User: The target is a BrnT-like toxin from Loccivirinae, possibly just one domain of it, and the binder is a 64-residue minibinder.

Target sequence: MREKLYHREIGFPAGFRPPRDLVMVSYSDHALNAAKDDRYGDMHLPPRMRLSDFDVIEIGVIGNRVSKILFRGELDDERDLCIVLIPNGRGPWKCKTVWINIRTDAHNTLNVAKYERV

Starting binder: QNWSFEDIYEFVEYLIREARNKEDIEEIIEELKELRKHVKKGSEQSKYLTRKIEILEKIAKALQ

Where do they meet?

Reply: The target offers a strand from L22 to Y27, another strand bearing R48, and loop residues R20, D21, P47 and G89 to P92. The binder uses its N-terminal loop and first two helices. All structures and binding outcomes here are computed, not measured.

User: The first trial combines D7P and E27D. Binder D7, in helix 1, touches target P47 and forms a salt bridge with R48; E27, in helix 2, pairs with target R90. I claim this variant binds better. Agree?

Reply: Disagree; it is predicted to bind worse, and cannot be placed reliably. Proline removes a charge and may disturb the helix, while aspartate shortens the reach toward R90. Either could matter. The start remains the working design.

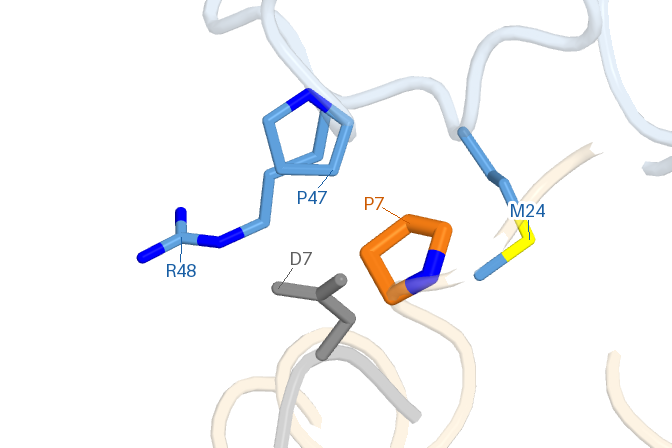
D7P near target M24, P47 and R48, with the old side chain gray, the new one orange and target residues blue. Dashes in these pictures mark polar contacts in a single prediction; the discussion ignores those that don't recur across predictions.

User: How would Q1K with L35A change engagement? Binder Q1 touches target S26 and hydrogen-bonds to the Y27 backbone, while L35, in helix 2, rests against target M24.

Reply: Predicted engagement weakens greatly, with no dependable placement. Alanine may leave a gap beside M24, and lysine adds charge near an arginine-rich site, but their effects can't be separated.

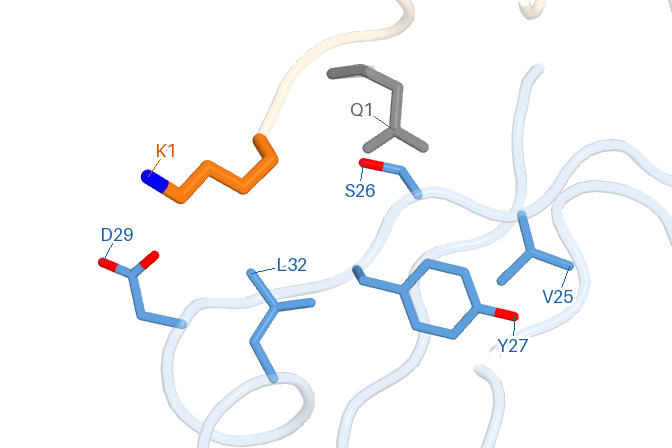
Q1K with target V25, S26, Y27, D29 and L32.

User: Is F11Y with E18R predicted to be better? Both are in binder helix 1, where F11 lies against target L22, V23 and M24, and E18 has no consistent contact.

Reply: Yes, far better, so this becomes the working design. Y11 keeps the strand contacts and hydrogen-bonds to target R20; R18 makes no consistent contact. Binder Y14 gains a hydrogen bond to the target's D21 backbone, while E10 loses its salt bridge to target R48. Tyrosine plausibly suits a nonpolar patch with a polar rim, though the credit belongs to the pair.

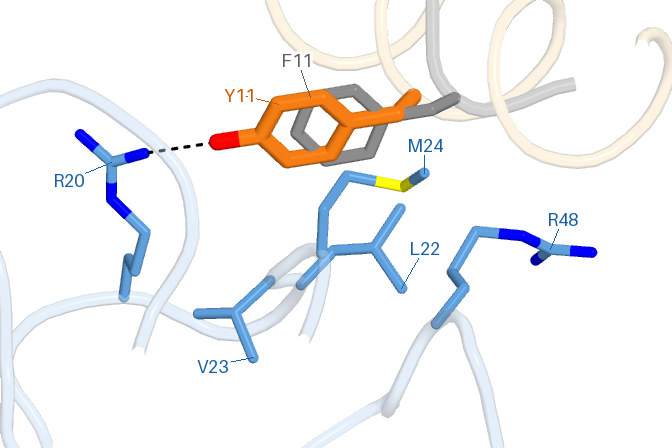
F11Y with target R20, L22, V23, M24 and R48.

User: Binder loop residue W3 touches target M24, V25, S26, P47 and P92, and hydrogen-bonds to the V25 backbone. Suppose I say W3Y improves binding.

Reply: The prediction agrees, and Y3 joins the working design. It keeps the hydrogen bond and those contacts, apart from S26. The smaller ring may fit more comfortably, but the contacts don't explain the gain.

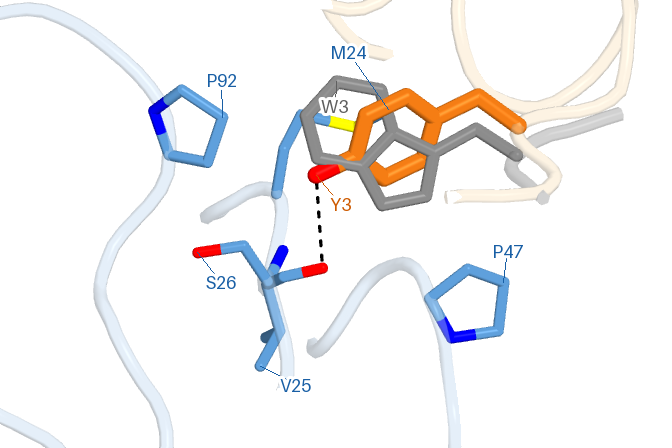
W3Y amid target M24, V25, S26, P47 and P92.

User: What does E6K do to engagement? Binder E6, in helix 1, only grazes target R48.

Reply: It weakens it sharply in the prediction, leaving no trustworthy arrangement. Lysine probably turns attraction to R48 into repulsion, so charge may matter even with little direct contact.

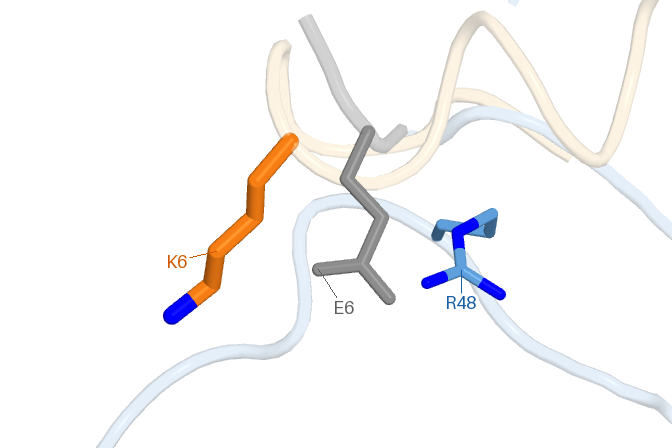
E6K near target R48, with the variant laid onto the earlier design's pose.

User: Is D7K with E31Q expected to bind better? Binder D7 still pairs with target R48, and E31, in helix 2, forms a salt bridge with target R20 and touches R90.

Reply: No, far worse, and its position on the target is uncertain. Both salt-bridging acids go, and lysine would face R48. An electrostatic mismatch is likely, though this trial can't apportion it.

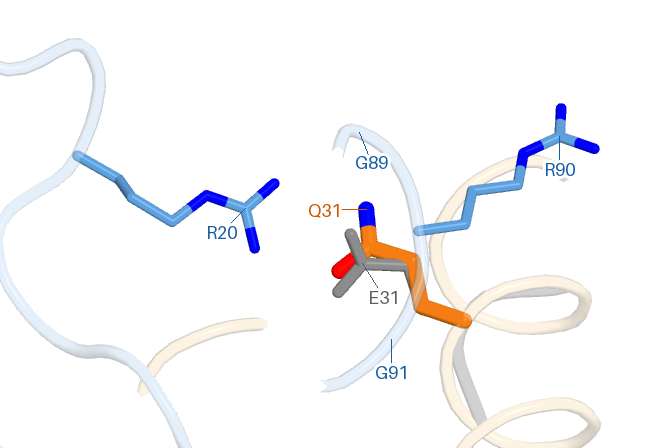
E31Q near target R20, G89, R90 and G91, with the variant laid onto the earlier design's pose.

User: Take E31S alone, at that same binder position between target R20 and R90. My claim is that it binds better.

Reply: Disagree; predicted binding is about equal, and E31 stays. Serine still touches R90 but loses the R20 salt bridge, while binder E27 regains its own with R90. Either that compensates, or the R20 pairing contributes little.

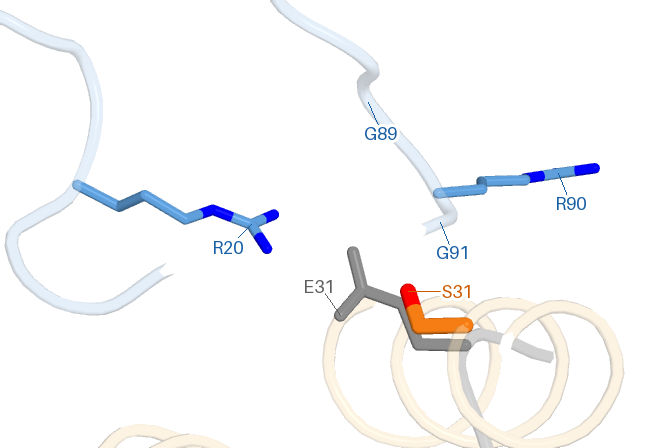
E31S with target R20, G89, R90 and G91.

User: Binder E10, in helix 1, now just leans on target R48. How would E10L affect engagement?

Reply: Modelled engagement is essentially unchanged, so E10 stays. Leucine also touches R48, perhaps along the nonpolar part of its side chain, which suggests charge is optional here.

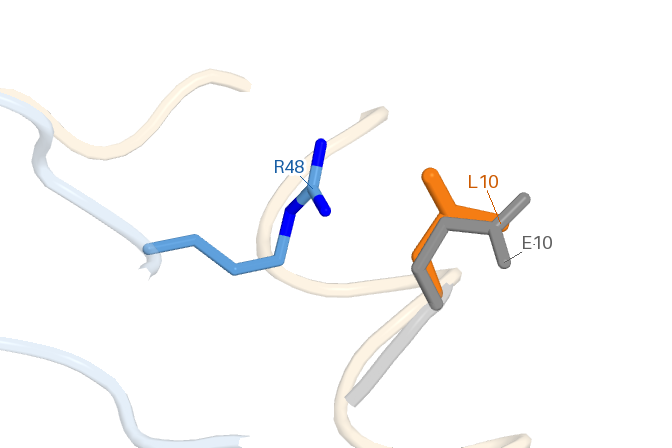
E10L beside target R48.

User: Does Y11V make a better predicted binder? Binder Y11 covers target L22, V23 and M24 and hydrogen-bonds to R20.

Reply: No, a far worse one. Valine touches target L22, M24 and R48 but loses V23 and the hydrogen bond. It is probably too short to span this patch, and it also favors helices less.

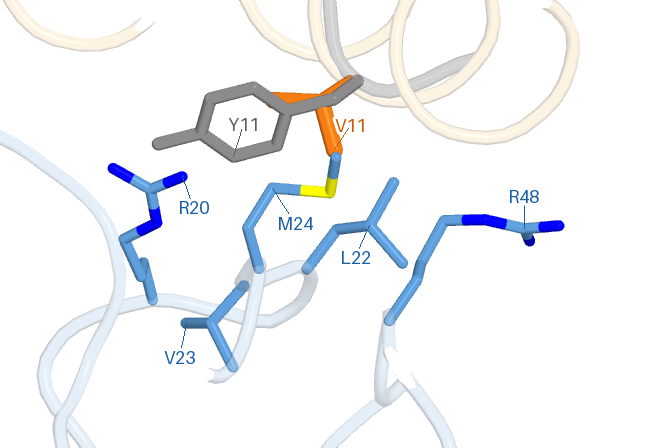
Y11V with target R20, L22, V23, M24 and R48.

User: Next is D7Y, replacing the binder aspartate that contacts target P47 and R48. I claim an improvement.

Reply: Disagree; predicted binding is far worse, and the binder sits differently. Y7 touches target Y27, L32 and P47 and hydrogen-bonds to the L45 backbone, but the salt bridge is gone. Every replacement of D7 so far accompanies a decline, suggesting that a small acid helps set the orientation.

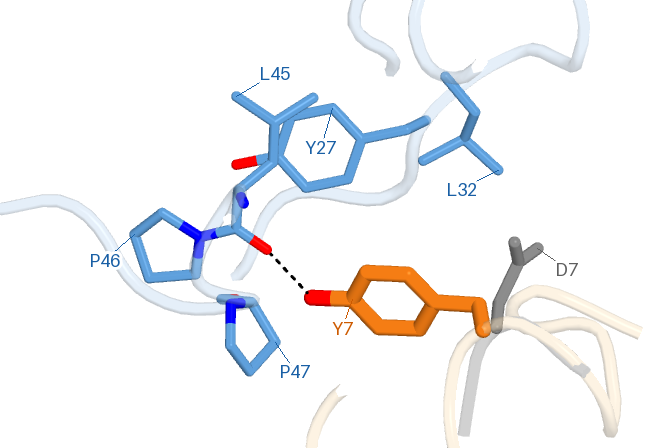
D7Y with target Y27, L32, L45, P46 and P47, the old binder laid onto the new pose.

User: Binder H38, in helix 2, rests on target P92. How would H38N change engagement?

Reply: It is predicted to weaken it. Asparagine still reaches P92, but a small amide likely offers proline a poorer surface than an aromatic ring does.

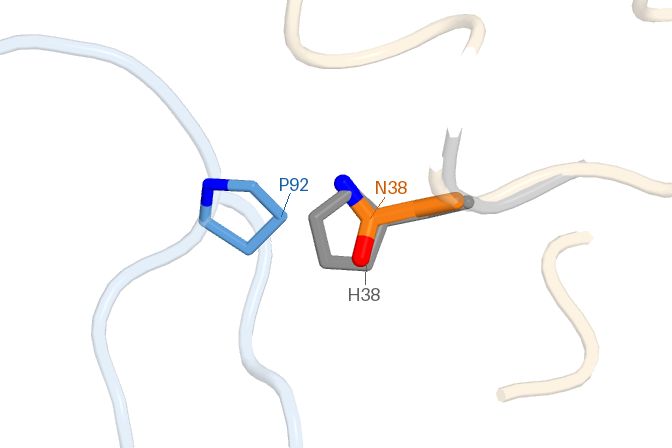
H38N beside target P92.

User: Is Y14D with E34Q predicted to be better? Binder Y14, in helix 1, touches target D21 and L22 and hydrogen-bonds to the D21 backbone. E34, in helix 2, touches target R90 and G91.

Reply: No, far worse. D14 keeps L22 and gains a salt bridge with target R50, but loses D21, and Q34 loses G91. Binder R18 also comes close to the like-charged R50. The new salt bridge apparently can't offset these changes, whose shares are unknown.

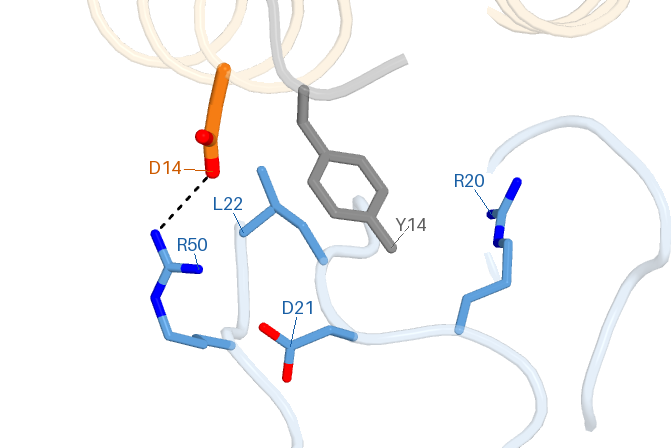
Y14D with target R20, D21, L22 and R50.

User: Binder Y3 nestles among target M24, V25, P47 and P92, hydrogen-bonding to the V25 backbone. I propose that Y3Q binds better. Agree?

Reply: Disagree; it is predicted to be far worse, with no reliable binding position. Glutamine can form hydrogen bonds, but presumably can't fill this nonpolar niche as a ring does.

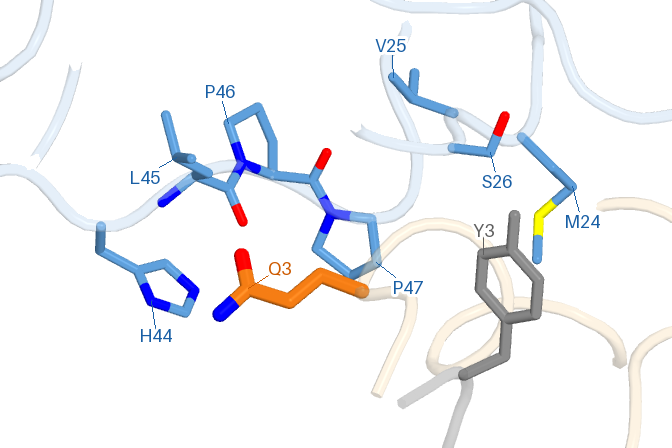
Y3Q near target M24, V25, S26 and P47, with the variant laid onto the earlier design's pose.

User: What happens to engagement with Y3F and E31T together? Binder Y3 occupies that niche, and E31 contacts target R20 and R90.

Reply: Predicted engagement falls steeply. F3 touches target M24, V25, S26 and P92, but loses P47 and the hydrogen bond; T31 only brushes R90. Binder E10 replaces D7 as the partner of target R48, and Y11 and Y14 lose their hydrogen bonds to target R20 and D21. Since serine is tolerated at 31, the missing hydroxyl at 3 is suspect, but threonine may also strain helix 2.

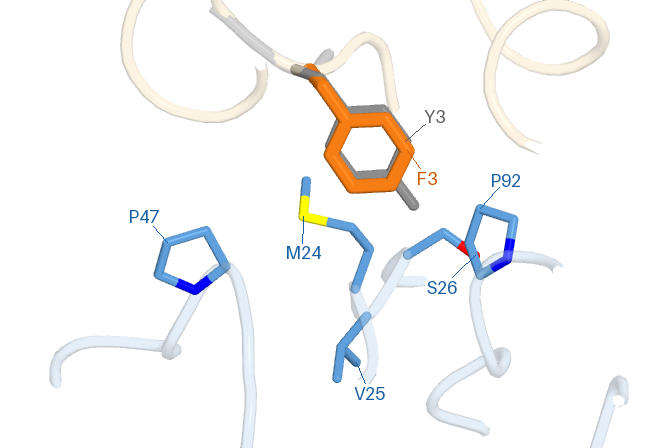
Y3F with target M24, V25, S26, P47 and P92, the old binder laid onto the new pose.

User: Is H38W predicted to be the better binder? It replaces the binder histidine against target P92.

Reply: Yes, and it becomes the working design. Tryptophan keeps P92 and also reaches target S26, although binder E31 loses its salt bridge with target R20. The order of asparagine, histidine and tryptophan suggests that a broader flat surface helps here.

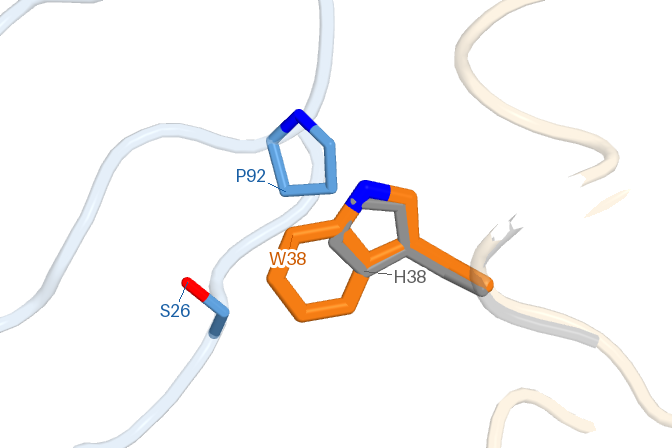
H38W with target S26 and P92.

User: Now Y3T, again at the binder tyrosine among target M24, V25, P47 and P92. My claim is better binding.

Reply: Disagree; the prediction is far worse. Threonine only skims M24 and P47 and loses the V25 hydrogen bond. A hydroxyl probably needs the ring's reach and bulk to be useful here.

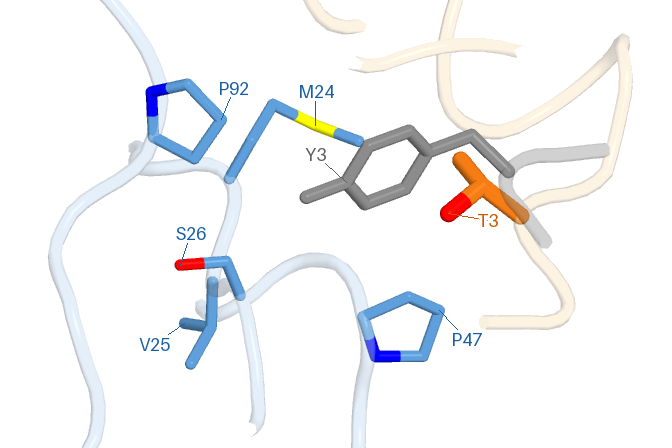
Y3T with target M24, V25, S26, P47 and P92.

User: How would W38H with K47I alter engagement? Binder W38 touches target S26 and P92, while binder K47, in helix 3, makes no lasting contact.

Reply: Modelled engagement weakens. H38 keeps P92 but loses S26, binder Y3 slips off P92, and I47 stays clear of the target. This fits the earlier gain from tryptophan, though isoleucine could contribute indirectly.

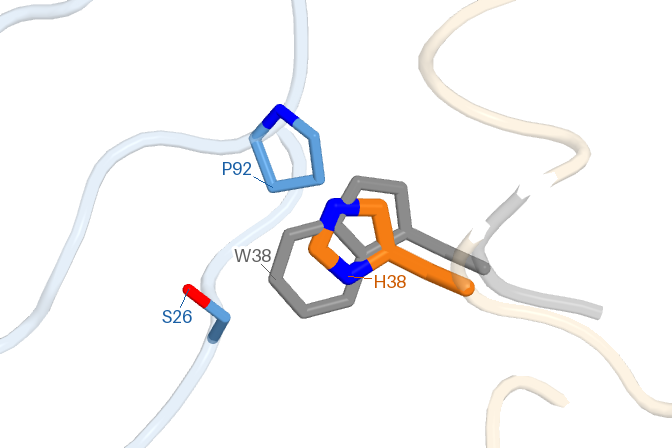
W38H with target S26 and P92.

User: Is E34Q alone predicted to be better? Binder E34 lies against target R90 and G91.

Reply: No, worse. Q34 keeps R90 but loses G91. Binder E31 also lets go of R90 and the G91 backbone, pairing with target R20 instead. Glutamate's charge may help hold helix 2 against this loop.

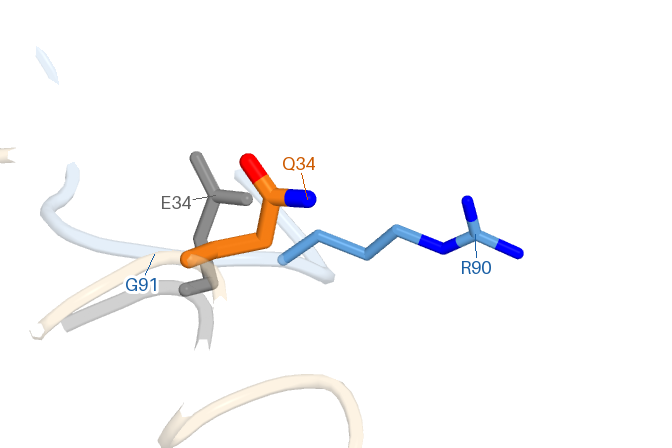
E34Q with target R90 and G91.

User: Which design is best overall, and what does this target want?

Reply: The best carries W3Y, F11Y, E18R and H38W. It has a confidently modelled interface and is predicted to bind far better than the start.

Final binder: QNYSFEDIYEYVEYLIRRARNKEDIEEIIEELKELRKWVKKGSEQSKYLTRKIEILEKIAKALQ

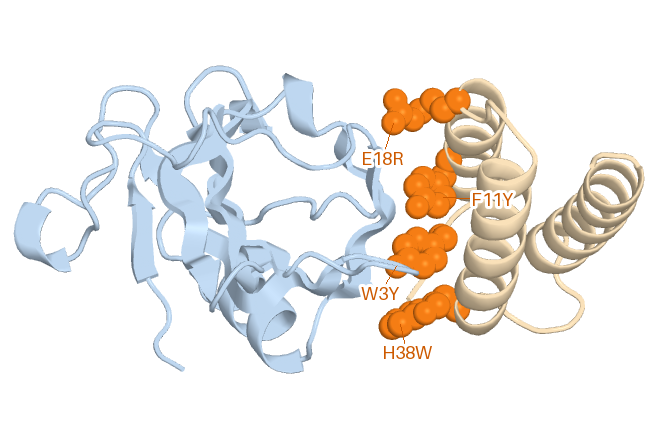
The whole final complex, with the target pale blue, the binder pale orange and side chains that differ from the start as orange spheres.

The predictions favor aromatic side chains along the target's L22 to S26 strand and nearby prolines. Binder position 3 does best with tyrosine, a ring that can also hydrogen-bond to the target's V25 backbone. Position 11 favors a ring over target L22 to M24, and position 38 a broad one against target S26 and P92. Y14 beside target D21 and L22 looks worth keeping, though it is never changed alone.

They also favor acids toward the target's arginines: binder D7 and E6 near R48, and E34 near R90. Binder position 10 tolerates leucine, and 31 tolerates serine. The changes to avoid are positive charge near target R48, bulk in place of binder D7, and small or nonaromatic side chains at binder positions 3, 11 and 38.